Designing a minibinder against the Peptidase C51 domain-containing protein from Dictyobacter

Target, Peptidase C51 domain-containing protein (possibly one domain of it): MGNGAEWVGGAASNGWITSSEPNPYGPSIIVLQPYTQGASAYGHVGVVESGVSAASANANGVSVSNMNWNGGVGVISYWTFHPGAGVTFIWHP
Starting minibinder, 88 residues: MKKLNWKEVKSEMRKRLEKLENGKTASIELGESEDGVLIVFIRKIVDEEGERYLVMFRVRDKKTGKFKPDPAESEFPPELLERFLNNL

Predicted starting complex, target first:
Amino acid sequence: MGNGAEWVGGAASNGWITSSEPNPYGPSIIVLQPYTQGASAYGHVGVVESGVSAASANANGVSVSNMNWNGGVGVISYWTFHPGAGVTFIWHP
Amino acid sequence: MKKLNWKEVKSEMRKRLEKLENGKTASIELGESEDGVLIVFIRKIVDEEGERYLVMFRVRDKKTGKFKPDPAESEFPPELLERFLNNL
Repeated sequence: MGNGAEWVGGAASNGWITSSEPNPYGPSIIVLQPYTQGASAYGHVGVVESGVSAASANANGVSVSNMNWNGGVGVISYWTFHPGAGVTFIWHP
Repeated sequence: MKKLNWKEVKSEMRKRLEKLENGKTASIELGESEDGVLIVFIRKIVDEEGERYLVMFRVRDKKTGKFKPDPAESEFPPELLERFLNNL
């Protein structure tokens, strides 16, 4: 089982969507487990600001707006993350 | 279990964040599964580097009452936090 999927099931019971793929129709929150794709021991949370199809996400990754990832403290920057082990997307429909 | 009205939850979160003092934390339950409760914590940080918010997702184990060990967190400047809230 992928690491990211194990803890996110709780959001689903309250009408949130949790998925191994981003929201195809609008924004979503990306959550990386610790050490996933360069995340620290505390994991990482970022914002996917628009919809991305699963096909595009799997082929090209998803562009994520972040702080403290590739621009220093106080700077919003963009980085490409990929669906896969330890990656979960969350959104409210 | 209470069904969330997400519009009302977002409104309440914004009110709490407007009143949030430096160094303090607001939290909201986002949902519940068979084995855990998903909670977001948002802590306001204002120092020499500016204003930002530590956003942390945690799961509280329903069987033990303790938080599971794999939090996910990031610091959000106000602009990114606003995008987060507006796009949920």

The structures and the effects described here all come from a structure prediction model's view of the interface, and no experiment has confirmed any of them.

The first variant is L30I, in the binder's first strand. Leu30 packs on the target's Trp16. The replacement is predicted to improve binding, and L30I becomes the current lead. Ile30 stays on Trp16 and its backbone adds a hydrogen bond to that residue. The side chains are equally greasy, so the gain probably reflects a small difference in fit.

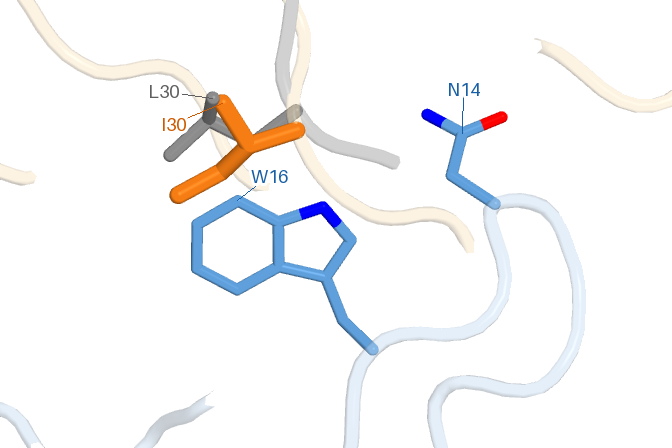
Close-up of L30I beside the target's Asn14 and Trp16, with the old side chain in gray, the new one in orange and the target's residues in blue. Dashes in these pictures mark polar contacts in a single prediction; the description keeps to bonds found in a majority of the models.

F76N/L88M changes two binder positions at once. Phe76, in the fourth strand, packs on the target's Val45, and Leu88, at the chain's end, packs on Trp16. Predicted affinity falls sharply, and the lead stays as it was. The model finds no reliable placement for this variant, so its new contacts cannot be read. Putting a polar Asn where Phe meets Val45 is a plausible cause, but the two replacements are not separated.

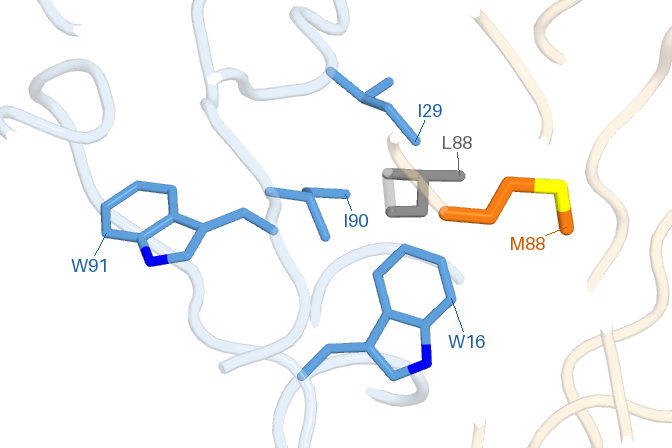
Close-up of L88M with the target's Trp16, Ile29, Ile90 and Trp91.

L38R replaces a second-strand leucine that packs on the target's Trp7. The variant comes out about level with the current lead, which is kept. Arg38 leaves Trp7 for the target's Thr18, and the whole pose shifts. Binder residues Ile28, Ile30 and Phe41 gain contacts with the target's Val8, Ile90 and Met1, while Phe57 loses Trp7. These exchanges may roughly cancel.

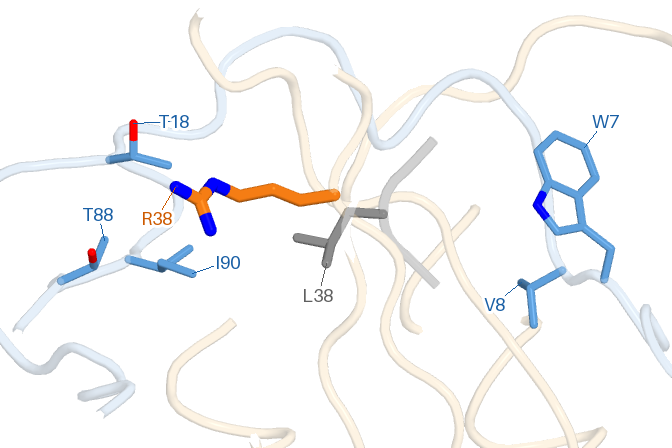
Close-up of L38R with the target's Trp7, Val8, Thr18, Thr88 and Ile90.

F57N acts in the middle of the third strand, where Phe57 packs on the target's Trp7, Ile29, Val31, Val45 and Ile90. The variant is expected to be a weaker binder, and the lead is unchanged. Again the model offers no dependable pose. The likely reason is that a small polar amide cannot replace a large aromatic ring among so many nonpolar neighbors.

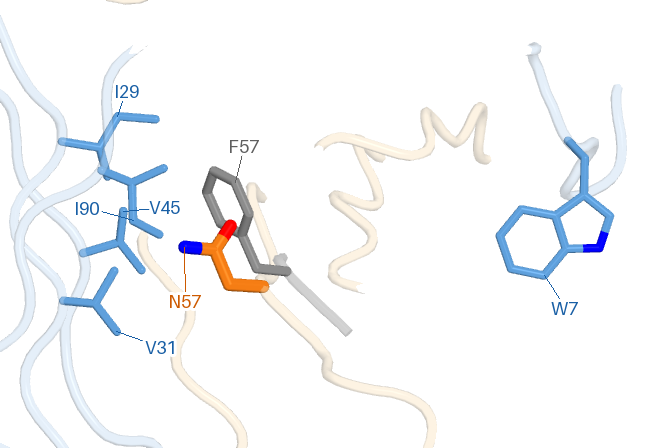
Close-up of F57N with the target's Trp7, Ile29, Val31, Val45 and Ile90.

W6Y/D70E/N87I touches three regions of the binder. Trp6, in the first helix, packs on the target's Trp16 and His92; Asp70, in a loop, only grazes Met1, Trp7, Gln33 and Pro34; Asn87, in the second helix, packs on Pro27. The variant is predicted to bind much more tightly and becomes the current lead. Tyr6 keeps both partners and adds Gly15, and Glu70 packs on Pro34. Ile87 now reaches Pro27, Ser28, Ile29 and Trp91, with a backbone hydrogen bond to His92. The backbones of binder residues Leu4 and Ile30 also bond to Asn14, and Pro77 meets Gly74. A nonpolar side chain at 87 suits this largely greasy patch, though the trial cannot say how much each replacement contributes.

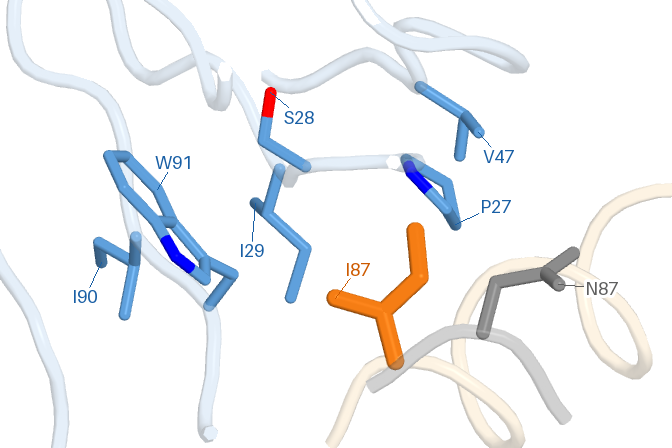
Close-up of N87I with the target's Pro27, Ser28, Ile29, Val47, Ile90 and Trp91.

L80F tests a second-helix leucine that packs on the target's Val47, Ser65, Asn66 and Ile76. Predicted affinity drops by a large margin, and the lead stays in place. No trustworthy pose emerges. Phe is as greasy as Leu but bulkier, so the space here is probably too tight for a ring.

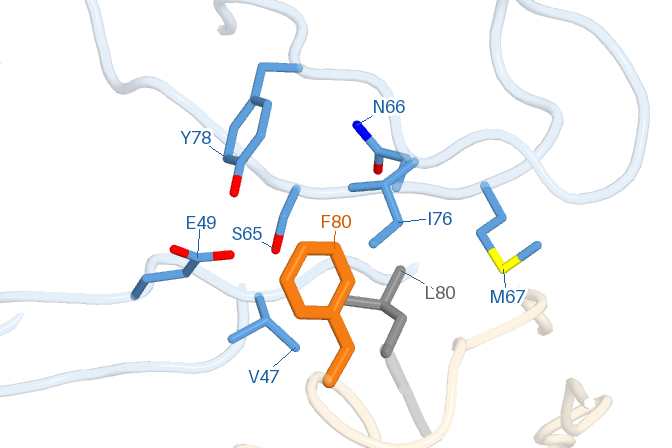
Close-up of L80F with the target's Val47, Glu49, Ser65, Asn66, Met67, Ile76 and Tyr78.

E70D/A72L works near the start of the fourth strand. In the lead, Glu70 packs on the target's Pro34 and Ala72 on Trp7. The prediction shows essentially no change, and the replacements are not carried forward. Asp70 swaps its packing for a backbone hydrogen bond to Asn3, and Leu72 packs on Gly4 instead of Trp7. Elsewhere, Tyr6 loses Gly15 but its side chain bonds to the backbone of Pro93; Ile30 trades its backbone bond to Asn14 for packing on Trp7; and the backbone bond to Asn14 passes from Leu4 to Glu32. Gains and losses seem to balance.

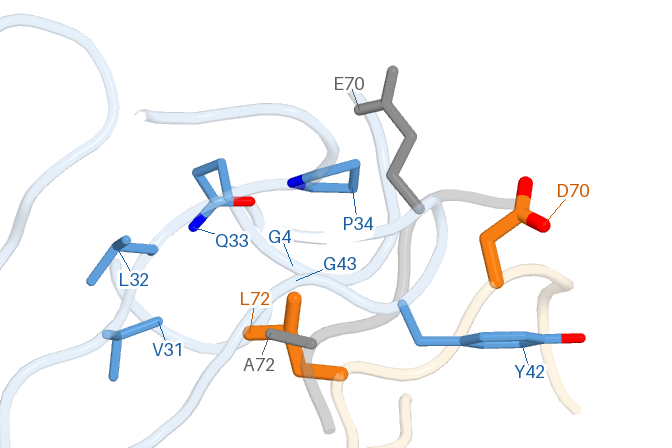
Close-up of E70D and A72L with the target's Gly4, Val31, Leu32, Gln33, Pro34, Tyr42 and Gly43.

E32L/R52K/R83F replaces three charged binder residues. Glu32 holds the target's Gly10 and Ser13 through its backbone, Arg52 packs on Met67 and Val73, and Arg83 forms a salt bridge with the target's Glu49. The variant is predicted to bind far more weakly, leaving the lead untouched. Its pose is too uncertain to interpret. Phe83 has no charge with which to answer the target's Glu49, which may contribute, but the three effects are not separated.

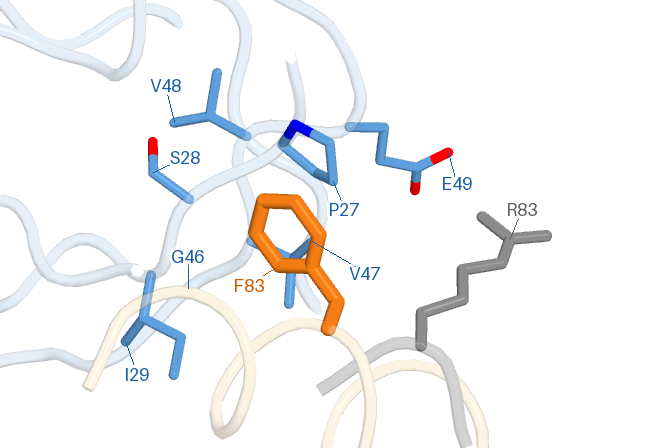
Close-up of R83F, laid onto the earlier design's pose, with the target's Pro27, Ser28, Ile29, Gly46, Val47, Val48 and Glu49.

I30L/E49G returns position 30 to leucine and trims a binder loop. Ile30 gives a backbone hydrogen bond to the target's Asn14, and the binder's own Glu49 packs on Val73. This variant comes out ahead in the prediction and becomes the current lead. Leu30 keeps the bond and packs on Trp16, while Gly49 makes only slight contact. Nearby, Arg52 gains Trp69; Pro71 and Phe76 pick up Tyr42 and Gly46. Pro77 loses Gly74, and the backbone of Ile87 loses its bond to His92. Removing a charge from beside nonpolar Val73 may help, but the pair was tested only together.

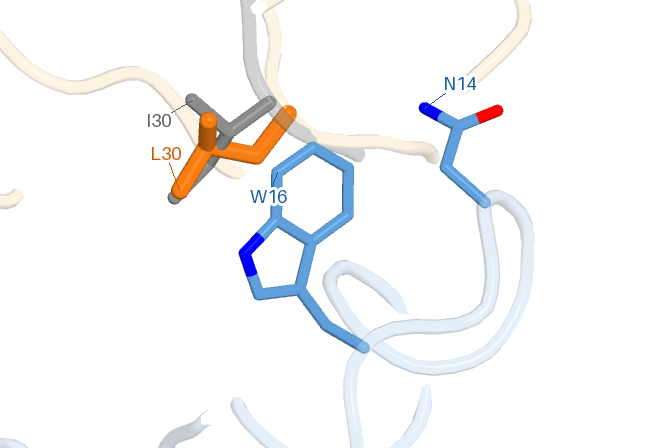
Close-up of I30L with the target's Asn14 and Trp16.

L38A revisits the second strand, where Leu38 packs on the target's Trp7 and Ala11. Binding is predicted to improve, so L38A is carried forward as the current lead. Ala38 still meets Trp7 and now packs on Gly10, and the binder's Lys10 gains packing on His92. A small side chain probably sits more comfortably against this close surface.

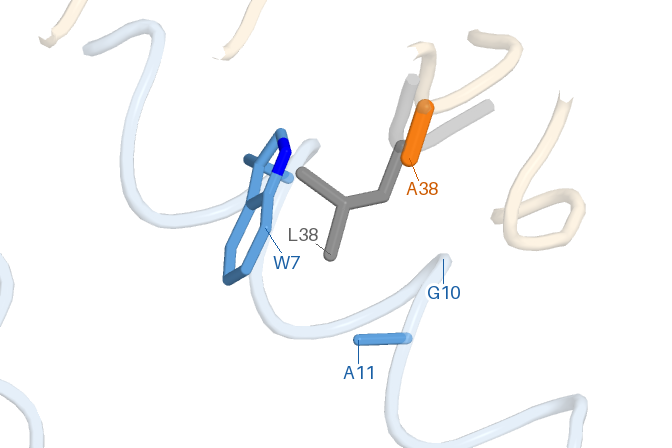
Close-up of L38A with the target's Trp7, Gly10 and Ala11.

R52M/L80Q pairs a third-strand replacement with one in the second helix. Arg52 packs on the target's Met67 and Trp69, and Leu80 on Val47, Ser65, Asn66 and Ile76. Predicted affinity falls steeply, and the lead remains. Met52 keeps only Met67. Gln80 loses Asn66 but forms hydrogen bonds to both the side chain and the backbone of Ser65. Pro77 and Ile87 gain Ile76 and Val47, whereas Lys10 loses His92 and Ala38 loses Gly10. The new hydrogen bonds may not repay placing a polar group in a partly greasy pocket, though Met52 could share the blame.

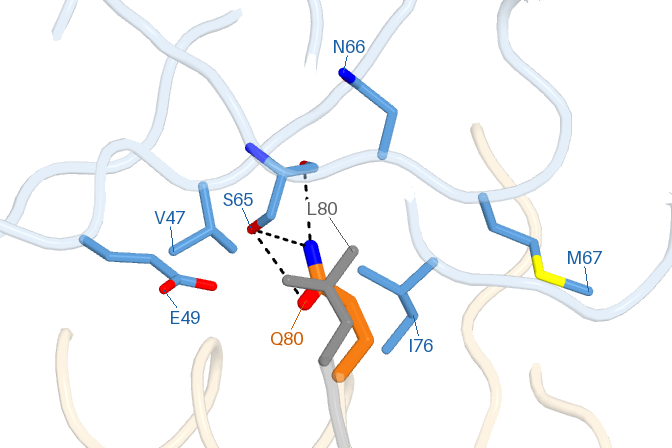
Close-up of L80Q with the target's Val47, Glu49, Ser65, Asn66, Met67 and Ile76.

Y6I/E73K alters the first helix and the fourth strand. Tyr6 packs on the target's Trp16 and His92; Glu73 packs on Tyr42 and pairs with it backbone to backbone. The variant is expected to be a weaker binder, and the lead holds. Ile6 keeps both partners and adds Gly15, Lys73 keeps everything Glu73 had, and only Glu70's packing on Pro34 disappears. The contacts do not really explain the result; the loss of an aromatic ring beside Trp16 and His92 is one possibility.

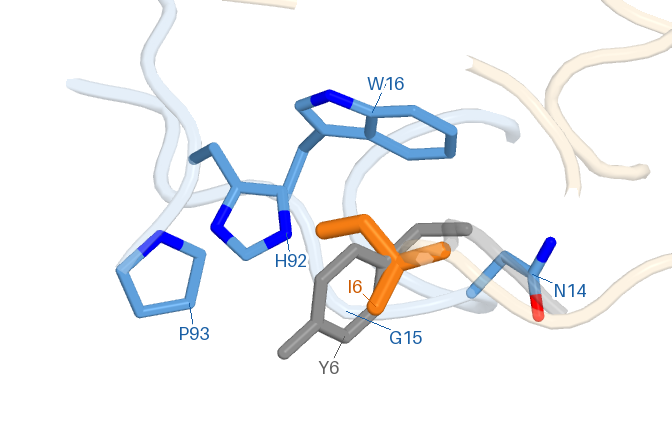
Close-up of Y6I with the target's Asn14, Gly15, Trp16, His92 and Pro93.

S33D adds a negative charge to a binder loop where Ser33 packs on the target's Gly9. The prediction barely distinguishes the variant from the current lead, which is retained. Asp33 touches Gly9 and Gly10, but Lys10 loses His92 and the backbone of Glu32 loses its bond to Ser13. The added charge gains no charged partner, which fits the lack of benefit.

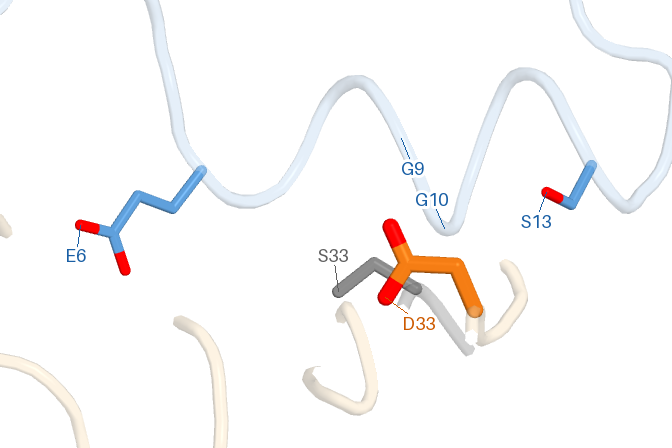
Close-up of S33D with the target's Glu6, Gly9, Gly10 and Ser13.

G31H/I87V combines a first-strand replacement with one in the second helix. Gly31 lies lightly against the target's Gly10, Ser13 and Asn14, and Ile87 packs on Pro27, Ser28, Ile29 and Trp91. The variant falls behind in the prediction and is not adopted. His31 reaches Trp16 and Thr18. Val87 loses Trp91, though its backbone bonds to His92, and Arg83 gains a hydrogen bond to Tyr78. Leu4 loses its backbone bond to Asn14, and Lys10 loses His92. Valine's smaller size fits the lost packing, but His31 may matter as well.

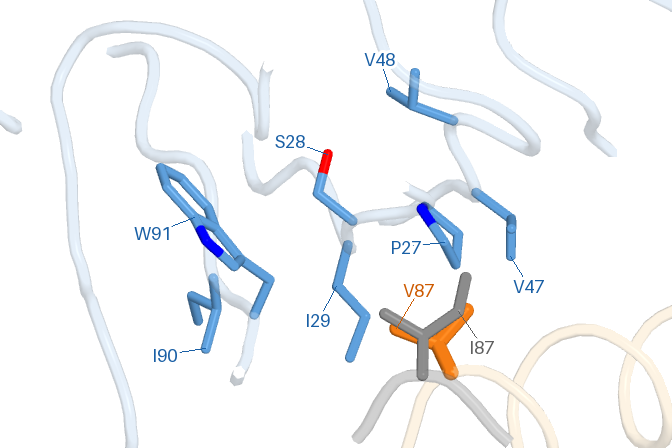
Close-up of I87V with the target's Pro27, Ser28, Ile29, Val47, Val48, Ile90 and Trp91.

L4I/Y6D/F76W changes three binder positions. Leu4 gives a backbone hydrogen bond to the target's Asn14, Tyr6 packs on Trp16 and His92, and Phe76 packs on Val45 and Gly46. The variant is predicted to impair binding, so the lead is unchanged. Ile4 and Asp6 keep no lasting contact with the target. Trp76 does gain, packing on Val45, Gly46 and Val47 and bonding to the backbone of Val45, but the pose shifts; Val9 loses Trp16 and Lys10 loses His92. A small charged Asp is a poor stand-in for an aromatic ring at position 6, which may outweigh Trp76's gains.

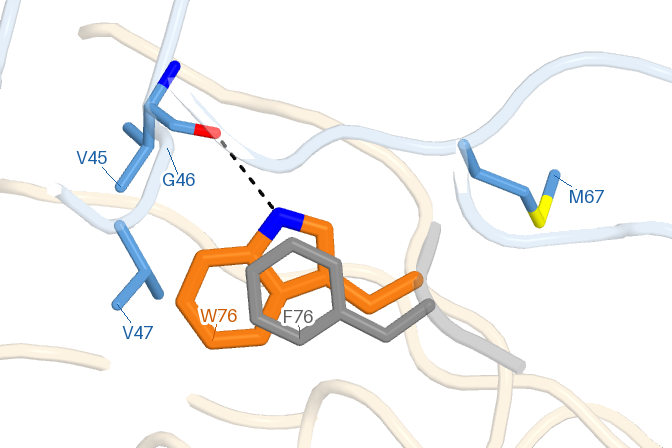
Close-up of F76W with the target's Val45, Gly46, Val47 and Met67.

K3L/F57Q again tests the third strand. Lys3 skims the target's Asn14, and Phe57 packs on Trp7 and Val45. Weaker binding is predicted, and the lead stays. Leu3 finds no stable partner, while Gln57 packs on Val31 and Ile90 in a shifted pose. Leu30 gains Ile90, and Phe84 and Ile87 gain Val47, but Val9 loses Trp16 and Lys10 loses His92. A polar amide among nonpolar residues is again the likely problem, although Leu3 came with it.

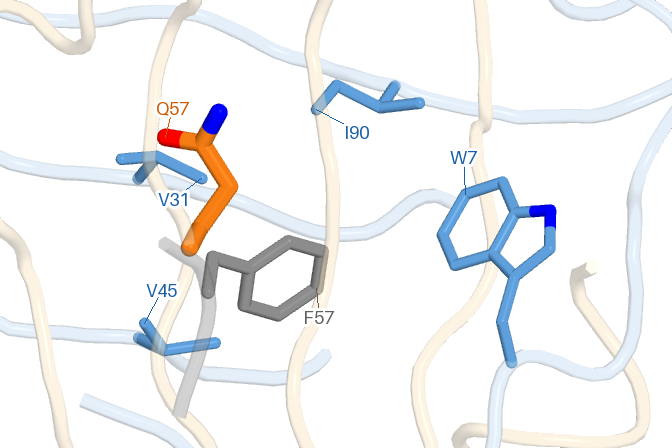
Close-up of F57Q with the target's Trp7, Val31, Val45 and Ile90.

V9I/P71K pairs a first-helix replacement with one in a loop. Val9 packs on the target's Trp16, and Pro71 on Tyr42. The variant is predicted to bind more tightly and becomes the current lead. Ile9 keeps Trp16 and adds Asn14, while Lys71 stays on Tyr42. Tyr6 pairs with Asn14 backbone to backbone, and Glu70 exchanges Pro34 for Ala5 and a side-chain bond to the backbone of Glu6. Lys10 loses its packing on His92. Ile's slightly larger nonpolar side chain may explain part of the gain, but Lys71's share is unknown.

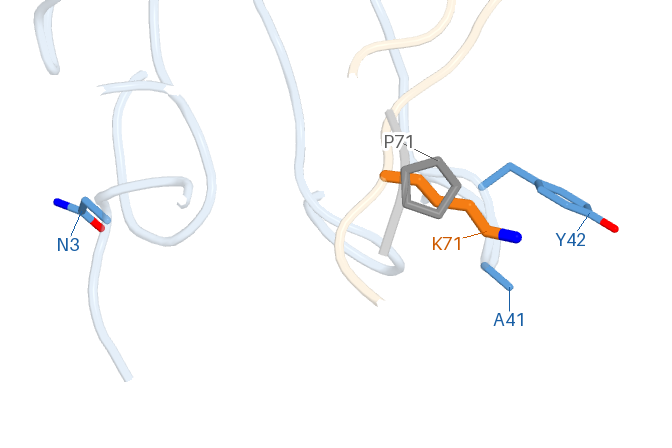
Close-up of P71K with the target's Asn3, Ala41 and Tyr42.

This last variant is the overall best, and it is predicted to bind far more tightly than the starting design. It carries W6Y, V9I, L38A, E49G, D70E, P71K and N87I, with position 30 back to its original leucine.

Best design: MKKLNYKEIKSEMRKRLEKLENGKTASIELGESEDGVAIVFIRKIVDEGGERYLVMFRVRDKKTGKFKPEKAESEFPPELLERFLNIL

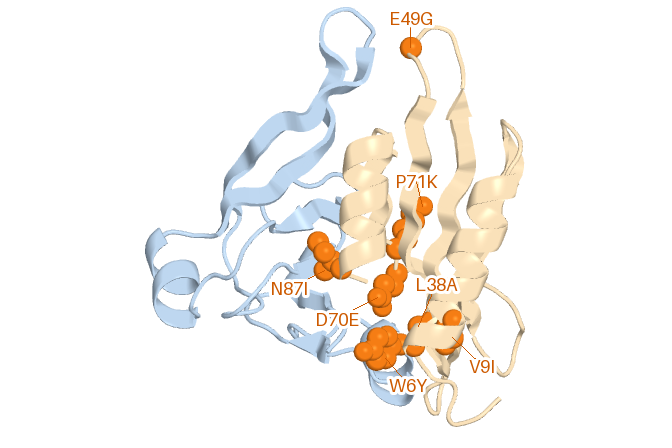
The whole final complex, with the target in pale blue, the binder in pale orange and the side chains that differ from the start shown as orange spheres.

For this target, the predictions favor a binder with a firm nonpolar core. Position 57 wants Phe against the target's Trp7 and Val45; both polar amides fare worse there, one of them tested alone. Position 80 wants Leu: Phe alone is strongly unfavorable, and Gln is too in a pair. Position 87 appears to favor Ile over Asn or the smaller Val, although each comparison included other replacements.

Around the target's Trp16 and His92, an aromatic residue at position 6 looks preferable to Ile or Asp, and a nonpolar residue at position 9 suits Trp16, with Ile possibly better than Val. Leu and Ile both serve at position 30. Position 38 favors small Ala beside Trp7, while Arg brings no clear change from Leu.

Polar contacts matter at the edges. Arg83 is worth keeping opposite the target's Glu49, and Arg52 against Met67 and Trp69, though both were replaced only in combinations. Gly49 and Lys71 belong to favorable pairs, so their own value is unproven. Above all, the predictions advise against placing polar side chains in the greasy center, crowding position 80, or assuming that a new hydrogen bond will make up for lost nonpolar fit.